The target is a bacterial regulatory protein of the GntR family, from Bacillota.

Target sequence: MAEHFSGSEKVPFSKILYNFILQKDYKSGDKLPTERELSEHFGVGRSSVREALSGLKALGIIEVRQGSGCYVKEINLASLLLPIQGQLYNKRILVEEIMETRVAIELEIIRLAVKRATPIMLDKIESYLTSVEQDSAQHFAFEQLLAEMAGNRILIMMQSLVHELWRDITSKGWRRRSMEISHQEHLDIFRSIKNRDLPSALTKMENHLLWGVKYFDEMNDPTQS

Starting minibinder sequence: SSRRRLRKLFASFLRAMLRLLQEGLDDFIANGGNDEATRDLFELAIDVVTNILNRVERKIDAE

Backbone model:
């Protein structure tokens, strides 16, 4: 097993350090060896270790706790897309794939939410939907409340990333959908969930999301000027 | 099963993420990008997502 870093291979030390974390089976919350210990273990300068740790920190793989050291973090999928953040506006094929993926995620959330619904969680969502304070600044608040009710951490993580991607894609020419229509559609979906009418909830959510896809395609179709 | 469906959905999602990262790296290179820190960040992100995807796919295949 080669523990020595070789510059002639052109492998960034950050990748070597990431593989070390995997091979040693570090878990979220575990403390990494110090910069000095890593420098000694790999036979590299401490500046190389700092650069590698900086890359891992940028992608959310580790965090620095001042005065204590570096710790492994729970994976955050959105952080892994940092290199392309804000560059999705040239992305016609990606819009279709992102929305198709979003539909699949939101429908699976509804399936689990209906199964796990409690009166307290339903009351929380109903209070949100009937509040005069639900404004456009929280585009995805309804869907996020459903995801909390579904209580699946992987679904929540995927939903969060897809919401960020969709927000980024639409940042440059989003035709404003009527907030009143969108709000009514949320109410209709919620009533189906409250009544445990899973087929209606799924159909209404899918239709709600597909309007967004159709509208985006029409705005960005190069044949429509 | 429900769990298998969720794993397949997650694998699909990770594949989409890899495509986004690879296309971003390819664009960076094609546009004359030579900043090593930027390239290293792309390559690290690709490795991380690839590792997660491989683990998910192994669990799907084991069922």
């Amino acid at each position: 097993m080669a523990e020595h870093f070789s510059g002639s291979e052109k492998v960034p030390f950050s990748k070597i350090l990431y593989n070390f974390i995997l091979q040693k089976d570090y878990k979220s919350g575990d403390k990494l060896p110090t910069e000095r210990e890593l420098s000694e273990h790999f036979g590299v300068g401490r500046s190389s270790v700092r650069e590698a740790l900086s890359g891992l920190k940028a992608l959310g793989i580790i965090e620095v706790r001042q005065g204590s050291g570096c710790y492994v973090k729970e994976i955050n999928l959105a952080s892994l897309l940092l290199p392309i953040q804000g560059q999705l506006y040239n992305k016609r094929i990606l819009v279709e794939e992102i929305m198709e993926t979003r539909v699949a995620i939101e429908l699976e959330i509804i399936r689990l939410a209906v199964k796990r619904a409690t009166p307290i969680m339903l009351d929380k969502i109903e209070s949100y939907l009937t509040s005069v304070e639900q404004d456009s600044a929280q585009h995805f608040a309804f869907e996020q409340l459903l995801a909390e009710m579904a209580g699946n951490r992987i679904l929540i993580m995927m939903q969060s990333l897809v919401h960020e991607l969709w927000r980024d894609i639409t940042s440059k020419g989003w035709r404003r959908r009527s907030m009143e229509i969108s709000h009514q559609e949320h109410l209709d979906i919620f009533r189906s969930i409250k009544n445990r009418d899973l087929p209606s909830a799924l159909t209404k959510m899918e239709n709600h999301l597909l309007w967004g896809v159709k509208y985006f395609d029409e705005m960005n179709d190069p044949t429509q000027s | 099963s429900s769990r298998r469906r969720l794993r397949k959905l997650f694998a699909s999602f990770l594949r989409a993420m890899l495509r986004l990262l690879q296309e971003g790296l390819d664009d960076f290179i094609a546009n004359g990008g030579n900043d090593e820190a930027t390239r290293d960040l792309f390559e690290l992100a690709i490795d991380v997502v690839t590792n997660i995807l491989n683990r998910v796919e192994r669990k799907i295949d084991a069922e």

All structures and binding effects described here are computed predictions, not measurements.

## Step 1

What does Ala37Arg, in helix 2 of the starting binder, do?

Prediction: It is predicted to be harmless. Ala37 has no lasting contact with the target, while arginine reaches target Ser54 with a hydrogen bond that brings no evident benefit. The starting design remains the parent, the best design so far and the basis for the next mutation.

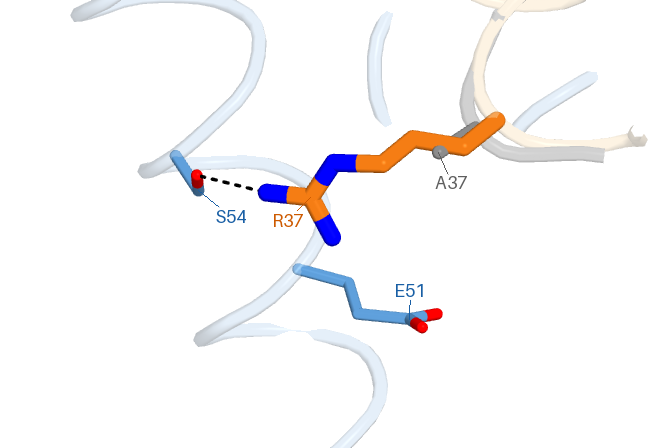
Ala37Arg near target Glu51 and Ser54, with the old side chain gray, the new one orange and target residues blue. Dashes in these pictures mark polar contacts in a single prediction; a bond that most other predictions lack is treated as absent in the text.

## Step 2

How does Leu25Phe, in helix 1, fare?

Prediction: Binding is predicted to be about the same. Neither side chain steadily touches the target, so the ring probably has nothing to add. The parent stays.

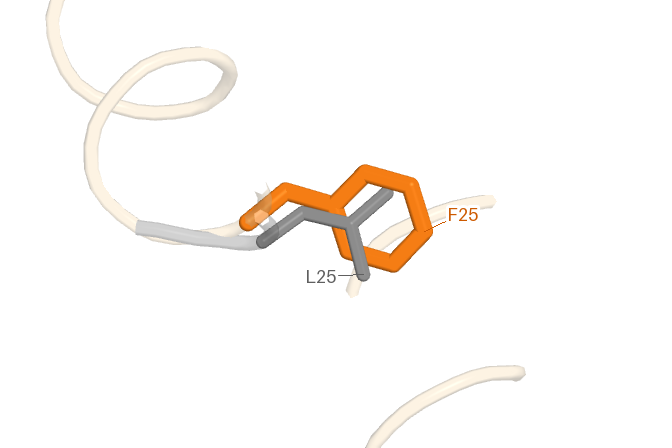
Leu25Phe, with no target residue close enough to draw.

## Step 3

What follows from Phe13Val in helix 1?

Prediction: The mutant is predicted to bind better. Phe13 lies against target Leu77, Thr101, Ile105, Met158, Leu161 and Val162, of which valine keeps only Met158. Meanwhile, binder Ala45 gains target Pro83. The smaller side chain may let the helices settle more comfortably, though the contacts alone do not explain the gain. This design becomes the parent.

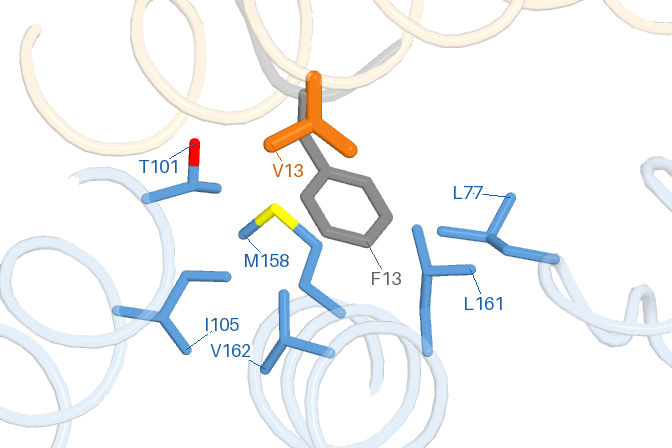
Phe13Val among target Leu77, Thr101, Ile105, Met158, Leu161 and Val162.

## Step 4

What is the effect of Val48Leu in helix 2?

Prediction: It is predicted to be harmful. Leucine retains target Tyr18 and Leu80 and adds Ile61, but binder Phe10 and Asn51 lose target Leu77 and Leu22, respectively. Extra bulk here may disturb packing elsewhere. Val48 stays.

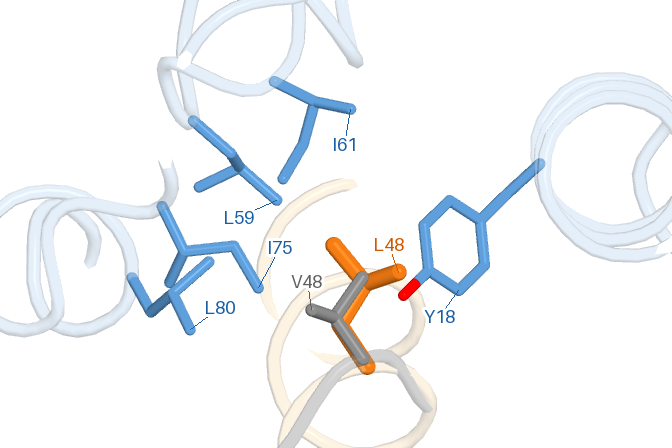
Val48Leu beside target Tyr18, Ile61 and Leu80.

## Step 5

How do Val13Met and Leu21Ala in helix 1 combine with Ala45Pro in helix 2?

Prediction: This design is predicted to bind far worse. Met13 adds target Leu161, but Ala21 gives up leucine's hold on target Leu81 and Pro83. Pro45 trades target Pro83 for Leu80, which binder Val49 loses. Proline lacks the backbone hydrogen-bond donor a helix needs, so both distortion and lost packing are plausible causes. The parent is retained.

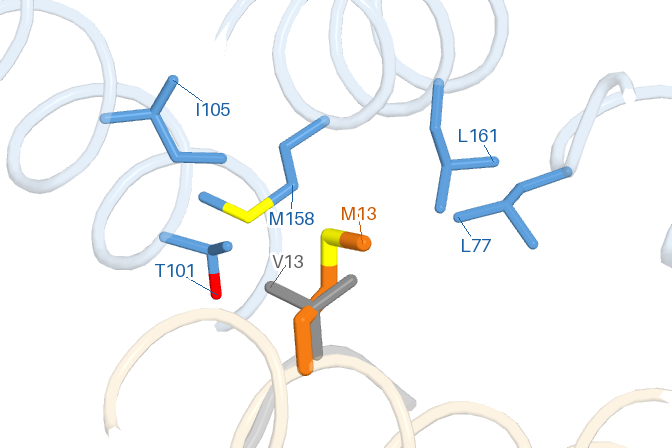
Val13Met near target Met158 and Leu161.

## Step 6

What happens with Leu9Trp and Gly24Leu in helix 1, plus Phe42Val in helix 2?

Prediction: Together they are predicted to be very harmful. Trp9 keeps target Ala104 but exchanges Ile105 and Met158 for Glu108. Leu24 reaches target Leu88, and Val42 loses target Ile84. The binder shifts, and its Arg5 loses a salt bridge to target Glu108. The redistributed bulk probably fits this surface poorly, and none of the mutations is kept.

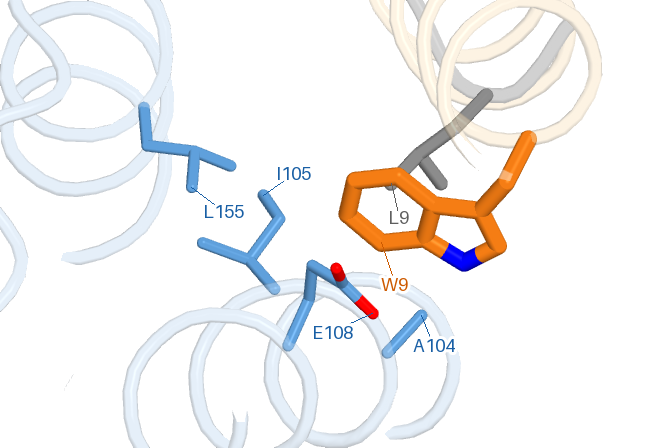
Leu9Trp near target Ala104, Ile105 and Glu108, with the old binder overlaid on the new pose.

## Step 7

What comes of Leu6Ile and Arg7Tyr in helix 1, with Asn51His in helix 2?

Prediction: The set is predicted to be helpful. Ile6 keeps target Leu155 and adds Ile154. Tyr7 also rests on target Ile154, whereas arginine has no steady partner. His51, like asparagine, meets target Leu22. Covering more hydrophobic surface may explain the gain, but no single mutation can be credited. All three join Val13 in the new parent.

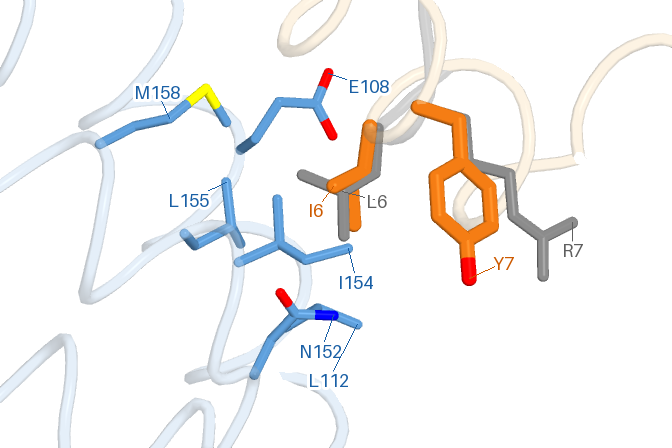
Leu6Ile and Arg7Tyr near target Ile154 and Leu155.

## Step 8

How does the parent respond to Phe10Met in helix 1, with Leu44Gln and Val48Tyr in helix 2?

Prediction: The result is predicted to bind worse. Leu44 nestles among target Ser14, Lys15, Tyr18, Gly55, Leu56 and Leu59, a pocket that polar glutamine only grazes. Met10 loses target Met157. Tyr48 adds target Leu22, Ile61 and a backbone hydrogen bond with target Tyr18, but the losses apparently dominate. The parent stands.

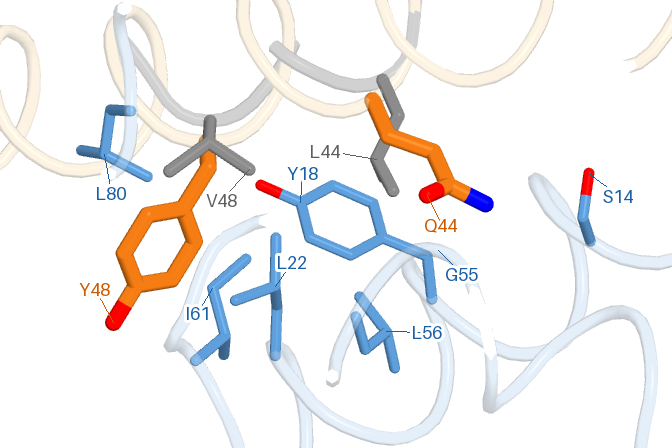
Leu44Gln and Val48Tyr with target Ser14, Tyr18, Leu22, Leu56 and Ile61.

## Step 9

What about Phe10Ile in helix 1, with His51Asp and Ile52Val in helix 2?

Prediction: Binding is predicted to be far worse. Ile10 loses target Leu77 and Met157, while binder Ile6 and Tyr7 both leave target Ile154. Asp51 and Val52 only brush target Leu22 and Ile75, respectively. Looser packing on both helices probably outweighs a new salt bridge from binder Asp27 to target Lys91. The set is dropped.

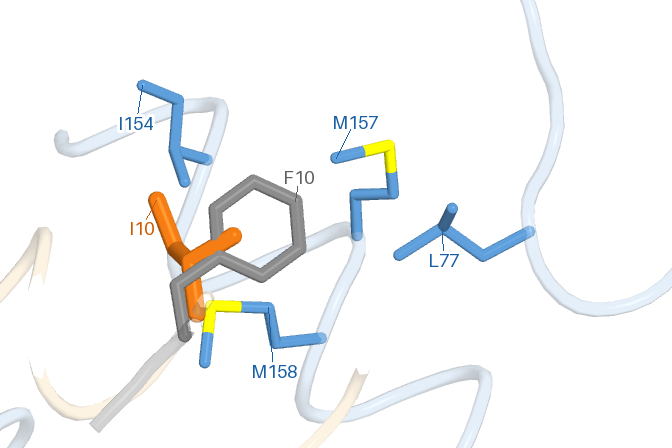
Phe10Ile with target Leu77, Ile154, Met157 and Met158.

## Step 10

What do Glu23Asp in helix 1 and Glu43Phe and Asp47Ala in helix 2 do together?

Prediction: They are predicted to be harmless. Asp23 loses a faint contact with target Lys91, and Phe43 settles against target Pro12. Ala47 still touches target Lys15 but cannot form aspartate's salt bridge. These changes may be minor or may cancel. The parent is unchanged.

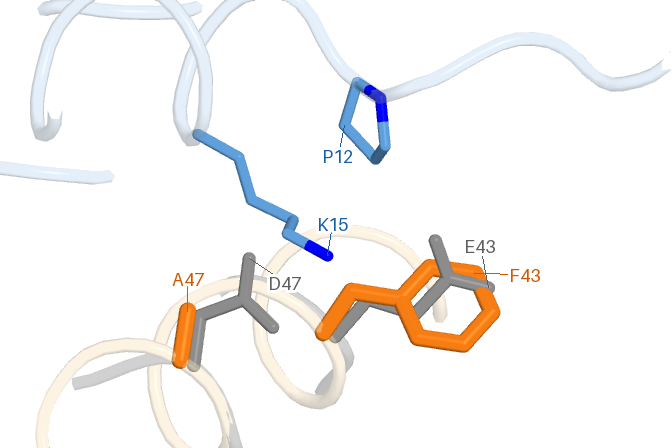
Asp47Ala and Glu43Phe beside target Pro12 and Lys15.

## Step 11

How does Met17Leu, in helix 1, compare with the parent?

Prediction: It is predicted to bind worse. Leucine keeps target Leu81 and Leu161 but loses Leu77, and binder Leu21, Ala45 and Val49 also lose packing. Methionine's flexible, unbranched chain probably suits this leucine-lined patch better than a branched one does. Met17 stays.

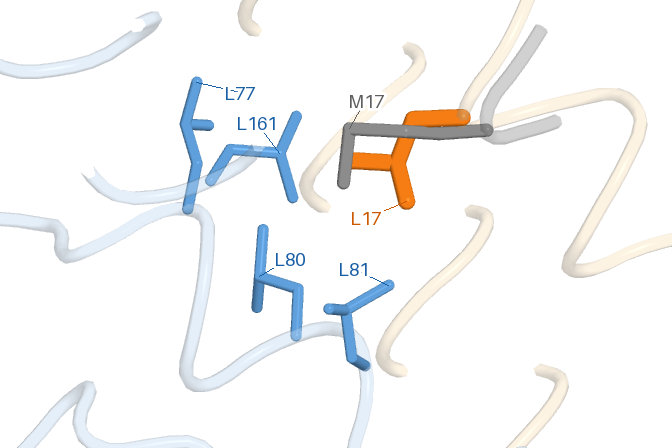
Met17Leu among target Leu77, Leu80, Leu81 and Leu161.

## Step 12

What results from Phe10Leu and Glu23Asp in helix 1, with Leu44Ile in helix 2?

Prediction: The combination is predicted to be harmful. Leu10 loses target Leu77, Asp23 again has no steady partner, and Ile44 retains only target Ser14 and Leu59. Positions 10 and 44 both remain hydrophobic, suggesting that shape matters too, though their effects cannot be separated. Nothing is carried forward.

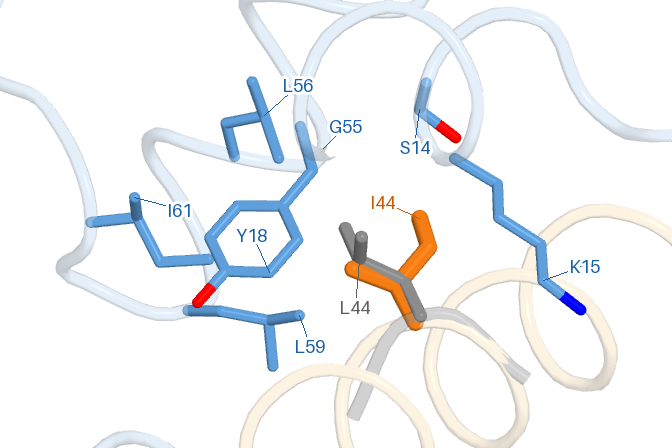
Leu44Ile near target Ser14, Lys15, Tyr18, Leu56 and Leu59.

## Step 13

What does Leu14Ile do in helix 1?

Prediction: This swap is predicted to be harmless. Isoleucine firms up leucine's glancing contact with target Leu77, while binder Phe10 loses that same partner. One contact may simply replace the other, and the parent stays.

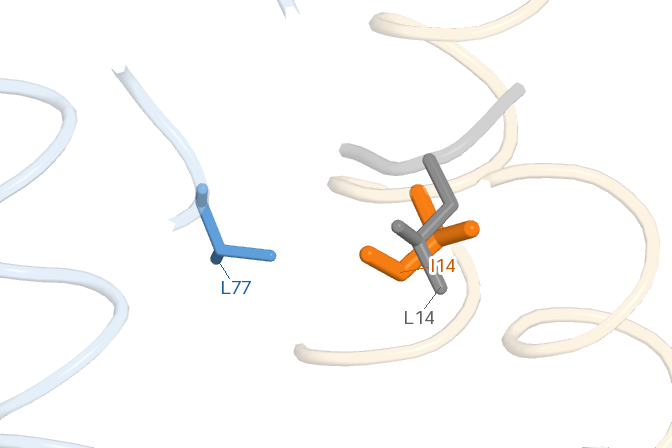
Leu14Ile beside target Leu77.

## Step 14

How do Arg5Gln and Leu14Tyr in helix 1 fare alongside Asp40Lys in helix 2?

Prediction: The mutant is predicted to bind far worse. Gln5 forfeits the salt bridge to target Glu108, while Lys40 forms one with target Glu51 and Tyr14 leans on target Leu77. Binder Tyr7, Phe10 and Leu44 lose target Ile154, Leu77 and Tyr18, respectively. Both the lost charge pair and the disturbed packing may contribute. The parent is retained.

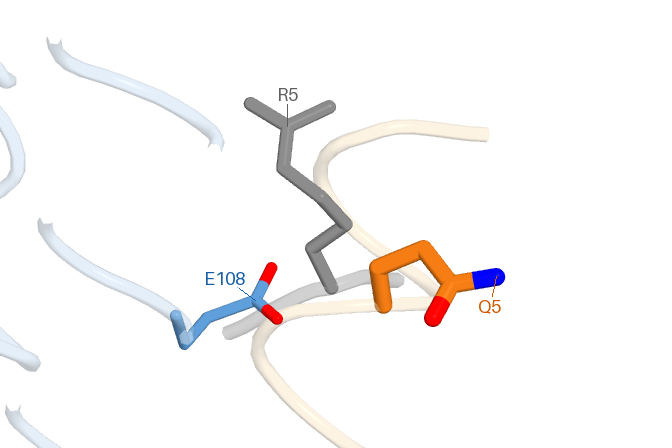
Arg5Gln near target Glu108, with the old binder overlaid on the new pose.

## Step 15

What follows from Leu20Val and Leu21Val in helix 1, plus Phe42His in helix 2?

Prediction: These mutations are predicted to be harmful. Val20 loses target Leu94, Val21 keeps only faint contacts around target Leu81 and Ile84, and His42 loses target Ile84. Shorter or more polar side chains probably cover this hydrophobic stretch less well. None is kept.

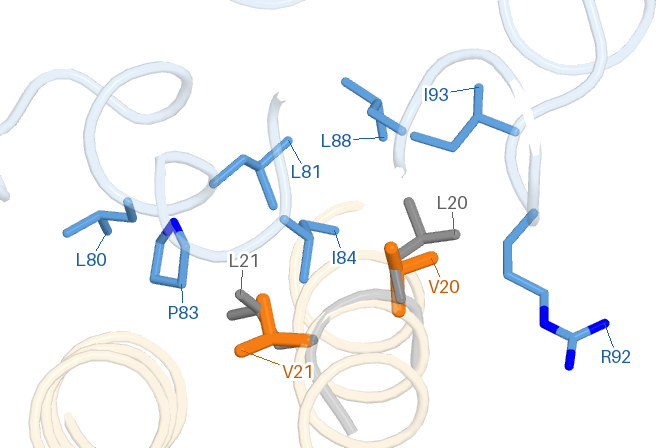
Leu20Val and Leu21Val near target Leu81, Pro83 and Ile84.

## Step 16

What happens with Leu14Phe in helix 1 and Leu41Arg and Leu44Gln in helix 2?

Prediction: The design is predicted to bind far worse. Phe14 meets target Leu77, but Arg41 gives up target Gly55 and Leu59 and scarcely reaches Pro83. Gln44 again only skims its pocket. Charged and polar groups are costly to remove from water, and this largely nonpolar surface probably offers little in return. The parent stands.

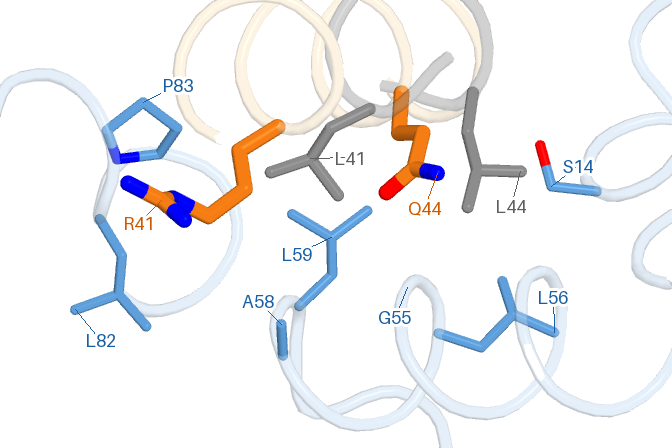
Leu44Gln and Leu41Arg near target Ser14, Gly55, Leu59 and Pro83.

## What the target wants

The best design carries Leu6Ile, Arg7Tyr, Phe13Val and Asn51His. It is predicted to bind better than the start, with a confidently modelled interface.

Final sequence: SSRRRIYKLFASVLRAMLRLLQEGLDDFIANGGNDEATRDLFELAIDVVTHILNRVERKIDAE

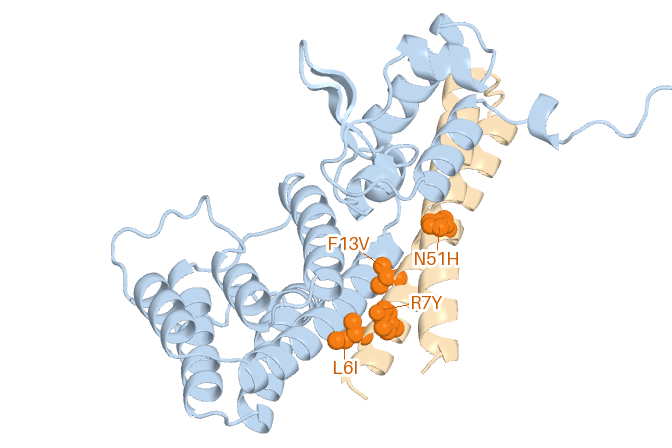
The final complex, with the target pale blue, the binder pale orange and side chains that differ from the start as orange spheres.

The predictions favor a closely fitted hydrophobic face across both binder helices. On helix 1, Ile6, Tyr7, Leu9 and aromatic Phe10 together cover target Ile154, Leu155 and Met158, while binder Arg5 pairs with target Glu108. Binder Leu20, Leu21 and Phe42 supply nonpolar bulk around target Ile84. On helix 2, leucines at 41 and 44 fit around target Leu59, and binder His51 and Ile52 meet target Leu22 and Ile75. These preferences come from combined mutations, so each is tentative.

Single mutations give firmer guidance: the predictions favor valine over phenylalanine at binder position 13, methionine over leucine at 17, and valine over leucine at 48. The combinations also argue against polar residues at 41 and 44, shorter side chains at 20 and 21, losing the ring at 10, tryptophan at 9 and proline within helix 2. An added hydrogen bond or salt bridge does not ensure better predicted binding, and the fit of the hydrophobic face appears to matter more.